Mutating a minibinder against HycI

The starting design is a 64-residue minibinder that lays two helices across the hydrogenase maturation peptidase HycI from Euryarchaeota.

Starting design: SAELRRKIERLERNARRLRDFVRRAYPDERERGASLQLLDDYVARTRADFVLADRIREAARARR

Target: MQALEIFLKEILKKKLAVLGVGSELRGDDGVGPYLSEKLSSFNSESFLSINGDLVPENFTRDLRKFQPDNIIIVDAAFMGKSAGDIEIVRINELTGISFSSHSMPLSVLGKYLSQEIGANIYILGIQPINIDFGSEISLEVREAANKIFEMIKERIV

Folding the sequences together gives this model.
């Protein structure tokens, strides 16, 4: 977690957008939307959090207007780790990480955002337990998201 | 329902935009084809989830 705190401290020195992706209909796959909605209360001229849902057209327009230096895409990621484990990777360095097959294809989304917006794109992956239709976000994944929320809140104040 | 129709229309409109991007931005034929397939699978799964959620909601309303 210390590496994550260092990363967030540095990345928040510039304009940051957070884009939560995933399905709220599928348990832990809803973690991106969950975190991005909570963070949207801090939206300002230097920070923008968007529930990315399924509408690239909408968030592309918002992101172009905002002109972020960095974009963090938040999604559930099967990384062969423990539930709630968090990893940050640059979009161009996705190796050995399997993102949810039921989410937006992040390789396509990341390349799209990089070319259309020109920001540095990072993936913040949270290890899920369950992405079954109709299930809820697990305690471990919710706690991981809440920890990230608090880290960002502390740096924006 | 009207909400379901709106969700599906947005999903398909966004998928078309990303497919057009993939056709433009992926010069390698194999990678381009694989990426288009990933988008198709995503759209099909998401549409099915929207339909199922709507049917469950309808069934719950009928029980009240």
């Amino acid at each position: 977690m210390q590496a994550l705190e260092i990363f967030l401290k540095e990345i928040l020195k510039k304009k940051l957008a957070v884009l939560g992706v995933g399905s709220e209909l599928r348990g832990d796959d809803g973690v991106g939307p969950y975190l991005s909605e909570k963070l949207s209360s801090f939206n300002s001229e230097s920070f923008l959090s968007i529930n990315g849902d399924l509408v690239p057209e909408n968030f592309t327009r918002d992101l172009r207007k905002f002109q972020p230096d960095n974009i963090i895409i938040v999604d559930a990621a099967f990384m062969g780790k423990s539930a709630g484990d968090i990893e940050i990777v640059r979009i161009n360095e996705l190796t050995g990480i399997s993102f949810s097959s039921h989410s937006m294809p992040l390789s396509v989304l990341g390349k799209y955002l990089s070319q259309e917006i020109g920001a540095n794109i990072y993936i913040l992956g949270i290890q899920p337990i369950n992405i079954d239709f109709g299930s809820e976000i697990s305690l471990e994944v919710r706690e991981a998201a809440n920890k990230i929320f608090e880290m960002i809140k502390e740096r924006i104040v | 329902s009207a909400e379901l129709r709106r969700k599906i229309e947005r999903l398909e409109r966004n998928a078309r935009r990303l497919r057009d991007f993939v056709r433009r931005a992926y010069p390698d034929e194999r990678e381009r084809g694989a990426s288009l397939q990933l988008l198709d699978d995503y759209v099909a799964r998401t549409r099915a989830d929207f339909v199922l959620a709507d049917r469950i909601r309808e069934a719950a309303r009928a029980r009240r």

The first helix sets Leu18 and Phe21 against target Tyr112. The second runs from target Pro105 to the loops bearing target Leu54, Leu25 and Phe133. Structures and effects on binding are all computed, reflecting a prediction model's judgment of the interface rather than measurement. Each candidate mutates the reference, the best binder so far.

1. Problem: Phe21 lies against target Lys111, Tyr112 and Gln115. What does Phe21Leu do? Solution: It scores below the reference. Leucine keeps only Tyr112, suggesting that the broad ring is needed to span this helix.

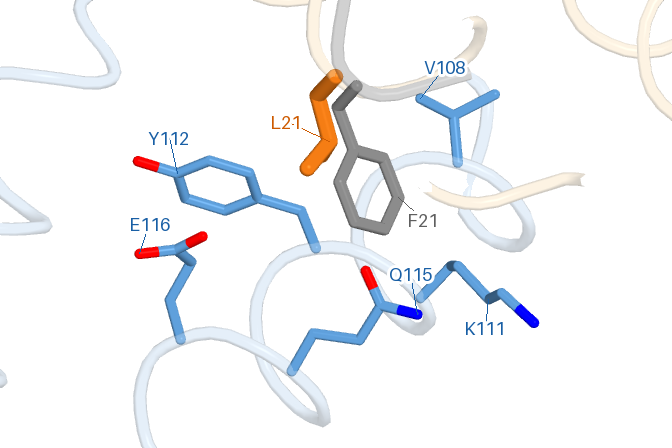
Phe21Leu near target Lys111, Tyr112 and Gln115, with the old side chain gray, the new orange and target residues blue. The close-ups each come from a single predicted structure, whose polar contacts are dashed; the description keeps to bonds found in a majority of the models.

2. Problem: Tyr26, in the binder's loop, rests on target Lys111. How does Tyr26His fare? Solution: It is computed to be unfavorable. Histidine only grazes the lysine, perhaps because its smaller, more polar ring covers the hydrocarbon stem poorly.

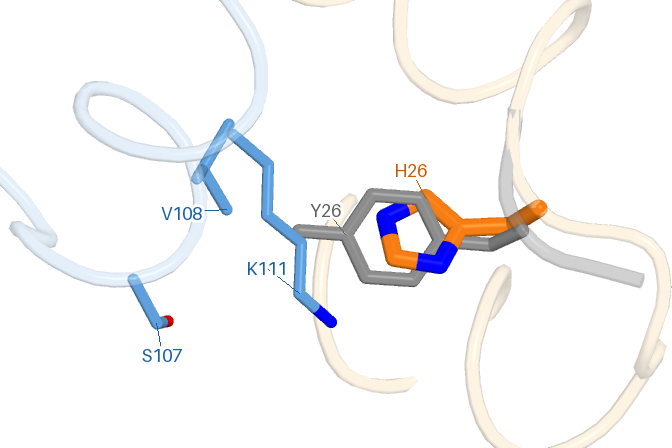
Tyr26His with target Ser107, Val108 and Lys111.

3. Problem: Asn14 meets target Val55 and Pro56, and Tyr26 meets target Lys111. What follows from Asn14Phe/Tyr26Asp? Solution: The candidate scores about level. Phe14 reaches target Phe59 and Met104, while Asp26 has no lasting partner, so a gain may offset a loss.

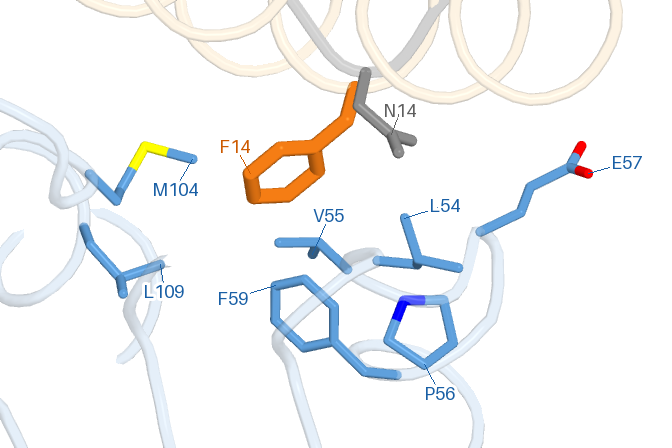
Asn14Phe with target Val55, Pro56, Phe59 and Met104.

4. Problem: Phe21 spans target Lys111, Tyr112 and Gln115, while Phe50 covers target Leu25 and Leu54. What of Phe21Ala/Phe50Tyr? Solution: It scores below the reference. Ala21 retains Tyr112 and hydrogen-bonds through its backbone to Gln115, but leaves Lys111; Tyr50 leaves Leu25. Either loss could matter.

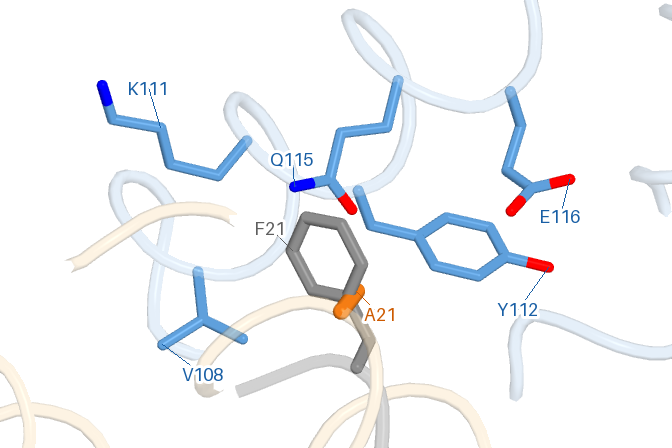
Phe21Ala with target Lys111, Tyr112 and Gln115.

5. Problem: Leu18 touches target Met104 and Tyr112, sharing the latter with Phe21. What happens with Leu18Trp/Phe21Lys? Solution: This pair scores far below the reference. The binder cannot be placed reliably, so no contacts are available to explain the drop.

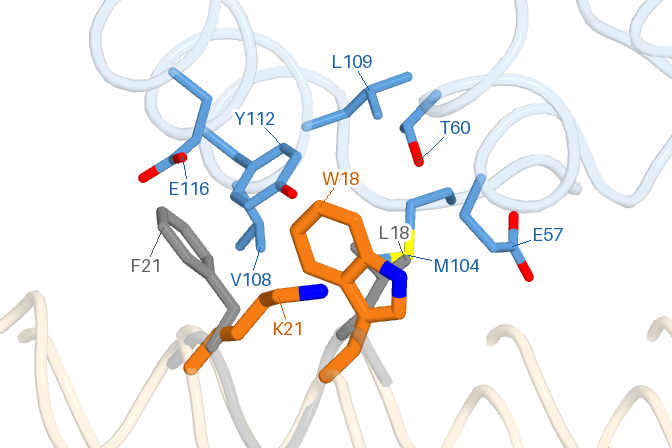
Leu18Trp/Phe21Lys with target Met104, Val108 and Tyr112.

6. Problem: Arg10 brushes target Leu54, and Tyr26 leans on target Lys111. Where does Arg10Glu/Tyr26Phe land? Solution: It roughly ties. Glu10 hydrogen-bonds to target Asn58, and Phe26 contacts target Val108 and Lys111, hinting that the tyrosine hydroxyl is dispensable.

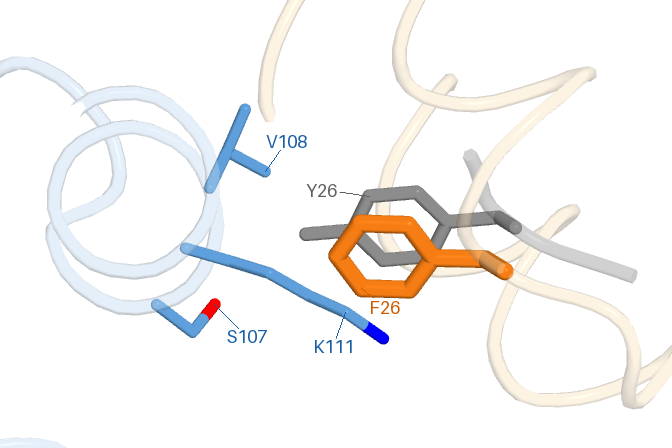
Tyr26Phe with target Val108 and Lys111.

7. Problem: With Tyr26 still against target Lys111, what does Tyr26Gln bring? Solution: It is computed to be unfavorable. Like histidine, glutamine hardly reaches the lysine. A six-membered aromatic ring seems useful here, assuming Phe14 compensated for its loss in candidate 3.

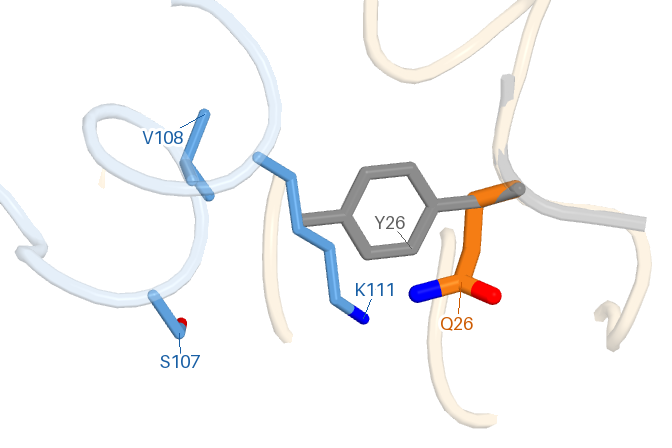
Tyr26Gln with target Ser107, Val108 and Lys111.

8. Problem: Arg24 forms a salt bridge with target Glu116, and Leu38 touches target Pro105. How does Arg24Tyr/Leu38Tyr compare? Solution: It scores below the reference. Tyr38 keeps the proline contact, but the bridge disappears while another forms between binder Glu31 and target Lys111. Neither mutation can be blamed separately.

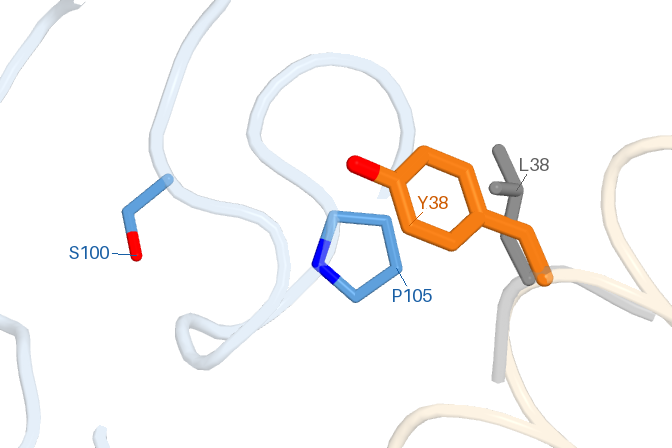
Leu38Tyr with target Ser100 and Pro105.

9. Problem: Tyr42 lies across target Ser103, Met104 and Pro105. What is the effect of Tyr42Thr? Solution: The mutation is computed to be unfavorable. Threonine misses Met104, and binder Leu39 loses target Pro105 and Val108. The large ring probably helps seat this stretch of helix.

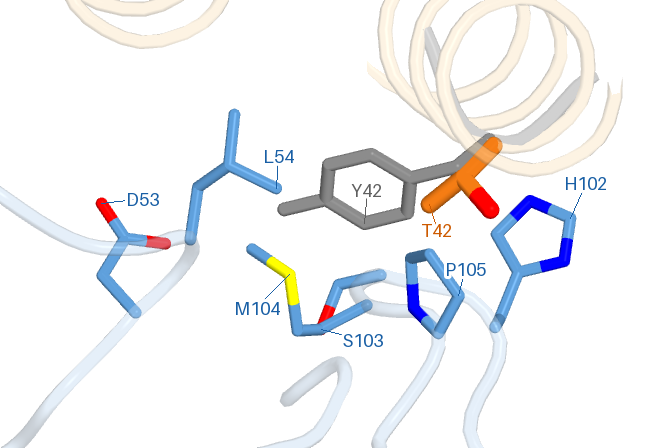
Tyr42Thr with target Ser103, Met104 and Pro105.

10. Problem: Phe50 contacts target Leu25 and Leu54, and Ile56 contacts target Phe133. What about Phe50Leu/Ile56Leu? Solution: Little changes. Leu50 keeps Leu54 and Leu56 keeps Phe133, so other hydrophobic shapes appear acceptable.

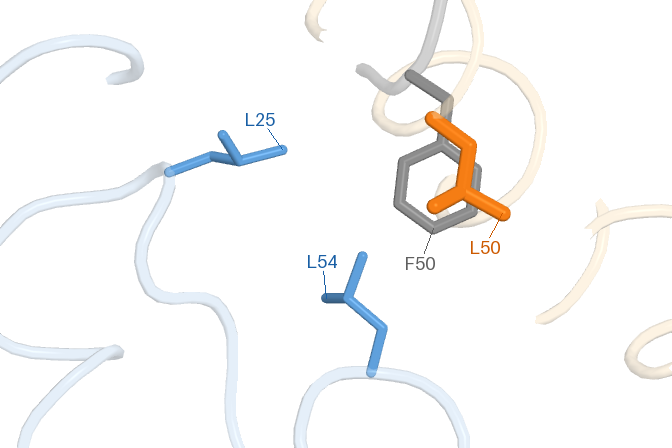
Phe50Leu with target Leu25 and Leu54.

11. Problem: Binder Ala53 sits against target Leu25. How does Ala53Glu score? Solution: It scores above the starting design and becomes the reference. Glutamate keeps Leu25, despite approaching the like-charged target Asp53. Elsewhere, binder Arg10 gains hydrogen bonds to target Asn58, and binder Tyr42 to target Glu57, while binder Arg24 loses its salt bridge. The benefit may be indirect, since the local contacts do not explain it.

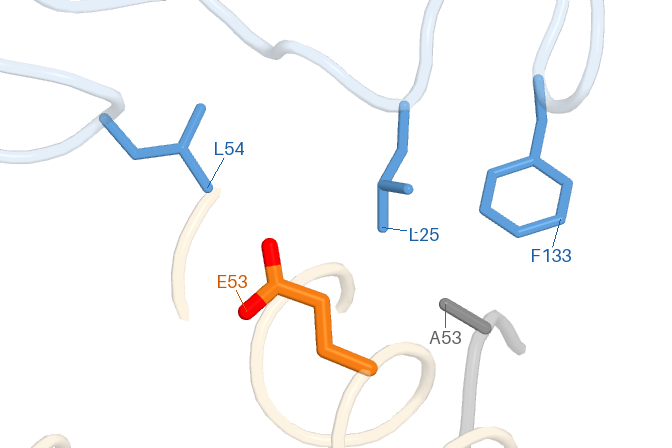
Ala53Glu with target Leu25, Leu54 and Phe133.

12. Problem: Ser35 just skims target Val108. What does Ser35Leu do? Solution: It is computed to be about neutral. Leu35 settles on Val108 as binder Leu39 lets go, apparently trading one hydrophobic contact for another.

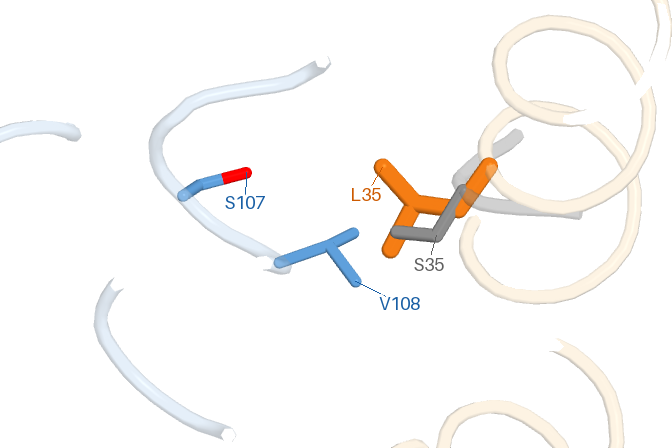
Ser35Leu with target Ser107 and Val108.

13. Problem: Ser35 lies near target Val108, and Leu52 rests on target Phe133. What comes of Ser35Leu/Leu52Arg? Solution: It scores far below the reference. Both new side chains touch those partners, but the binder shifts and its Arg10 loses target Asn58. Since Ser35Leu alone is neutral, the charge beside Phe133 is the likelier cause.

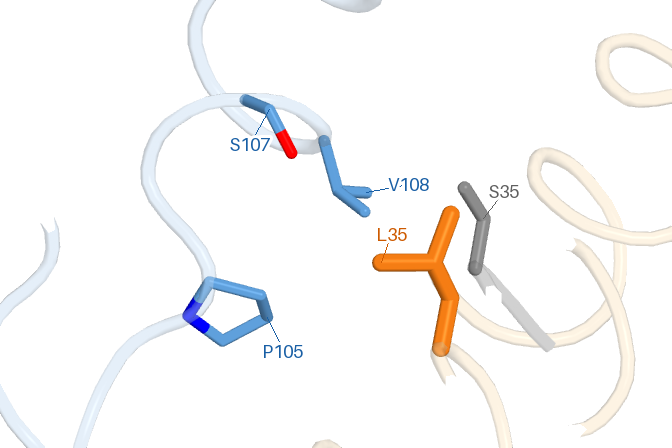
Ser35Leu with target Pro105, Ser107 and Val108.

14. Problem: Arg10 hydrogen-bonds to target Asn58, while Ser35 skims target Val108. How does Arg10Asp/Ser35Leu fare? Solution: The pair is computed to be unfavorable. Leu35 again takes Val108, but the short Asp10 scarcely reaches Asn58, and binder Tyr42 loses packing against target Glu57 and Pro105. Losing the arginine's bonds without compensation may be the cost.

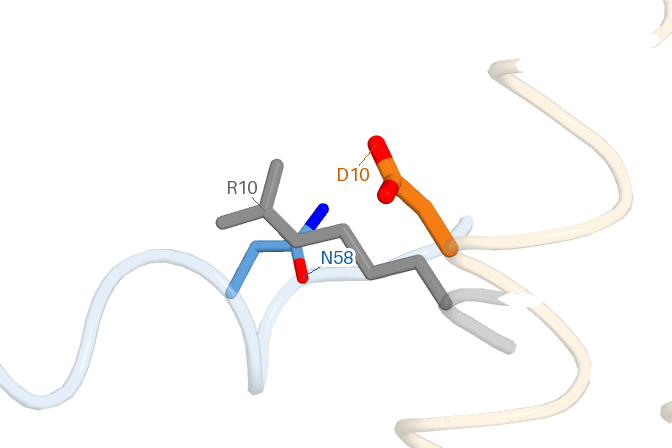
Arg10Asp with target Asn58.

15. Problem: Arg10 and Asn14 both hydrogen-bond to target Asn58, and Asn14 also touches target Glu57. What follows from Arg10Asp/Asn14Ser? Solution: It is computed to be favorable, and both mutations join Glu53 in the reference. Asp10 makes little contact, but Ser14 hydrogen-bonds to Glu57, which also gains a salt bridge from binder Arg17. Binder Leu11 meets target Val55, and binder Glu53 no longer crowds target Asp53. Smaller side chains may let the helix settle differently, repaying the lost bonds, though Ser14 is never tested alone.

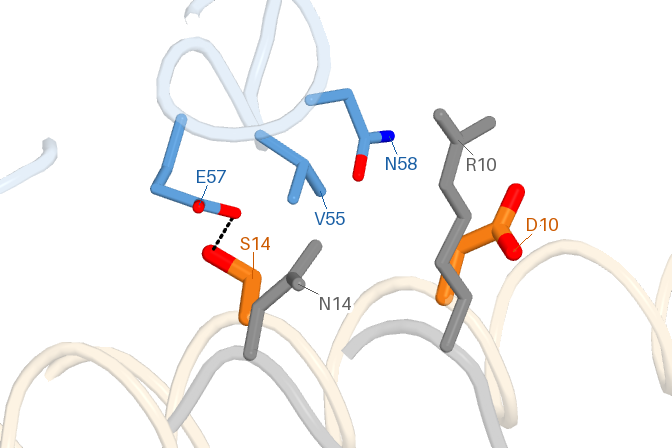
Arg10Asp/Asn14Ser with target Val55, Glu57 and Asn58.

16. Problem: Leu52 lies against target Phe133. Where does Leu52Met land? Solution: It scores about even with the reference. Methionine, also nonpolar, preserves the contact, which probably suffices.

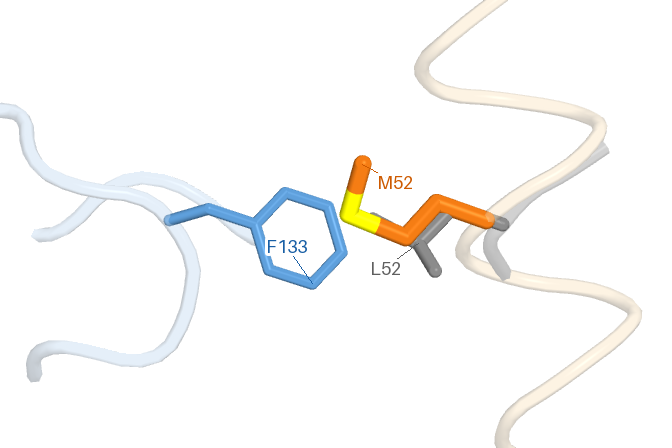
Leu52Met with target Phe133.

17. Problem: Glu31 now pairs with target Lys111, and Leu52 touches target Phe133. What of Glu31Asp/Leu52Ile? Solution: The result is essentially unchanged. Isoleucine holds Phe133, while the shorter aspartate gives up the salt bridge, suggesting that this bridge contributes little.

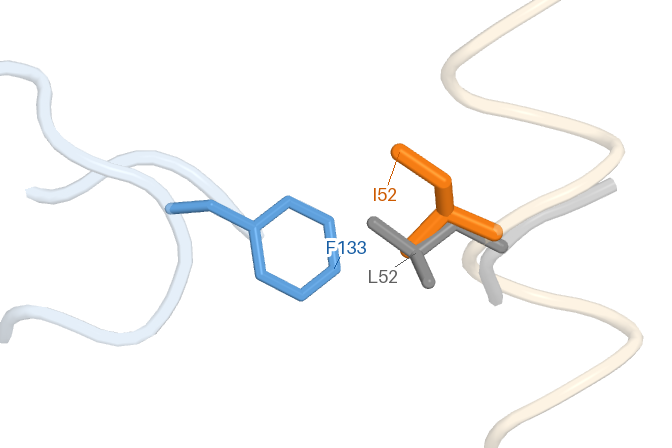
Leu52Ile with target Phe133.

18. Problem: Phe21 covers target Lys111, Tyr112 and Gln115, and Leu52 covers target Phe133. What does Phe21Leu/Leu52Glu do? Solution: It is computed to be strongly unfavorable. Leu21 loses Gln115, and binder Leu11 and Phe50 lose target Val55, although Glu52 still touches Phe133. Phe21Leu is unfavorable alone in candidate 1, and a charge against the target's ring plausibly adds to the penalty.

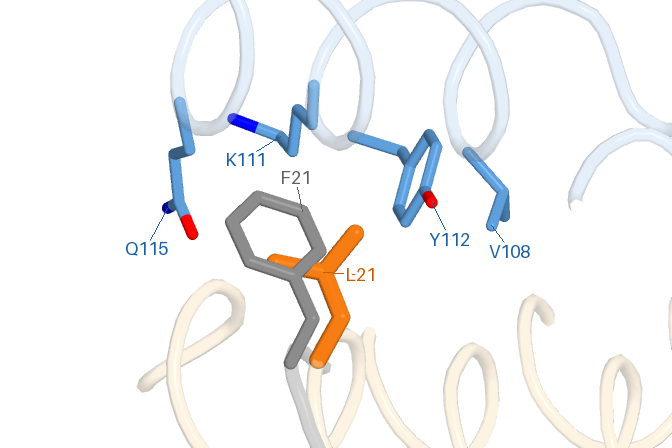
Phe21Leu with target Lys111, Tyr112 and Gln115.

The best design overall is candidate 15, carrying Arg10Asp/Asn14Ser/Ala53Glu. It scores far above the start, and its interface is predicted with confidence.

Final design: SAELRRKIEDLERSARRLRDFVRRAYPDERERGASLQLLDDYVARTRADFVLEDRIREAARARR

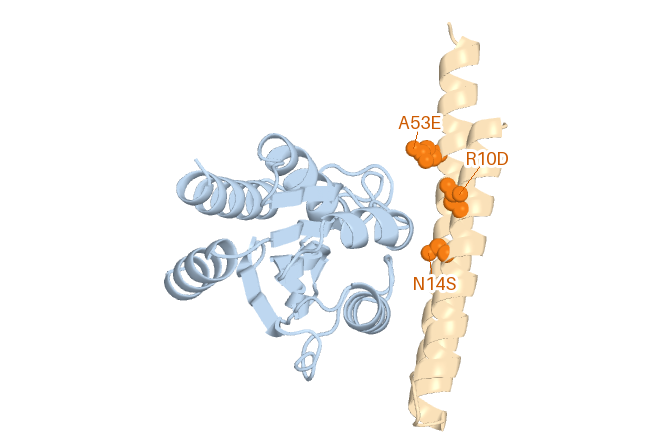
The final complex, with the target pale blue, the binder pale orange and the mutated side chains as orange spheres.

What does HycI want from a binder? The predictions favor broad hydrophobic coverage, with aromatic rings at key sites: binder Phe21 across target Lys111, Tyr112 and Gln115, binder Tyr42 over target Met104 and Pro105, and tyrosine or perhaps phenylalanine at binder position 26 against Lys111. Binder Leu18, Val22, Leu38 and Leu39 fill in between. Farther along, binder position 50 meets target Leu54, and positions 52 and 56 meet target Phe133, where nonpolar character seems to matter more than exact shape.

Among polar contacts, the predictions favor binder Ser14 and Arg17 engaging target Glu57, in the company of binder Asp10, along with binder Glu53 beside target Leu25. The salt bridges from binder positions 24 and 31 appear expendable. The predictions disfavor shrinking the key rings, removing hydrogen bonds without replacement and, judging from paired mutations, placing either charge at binder position 52.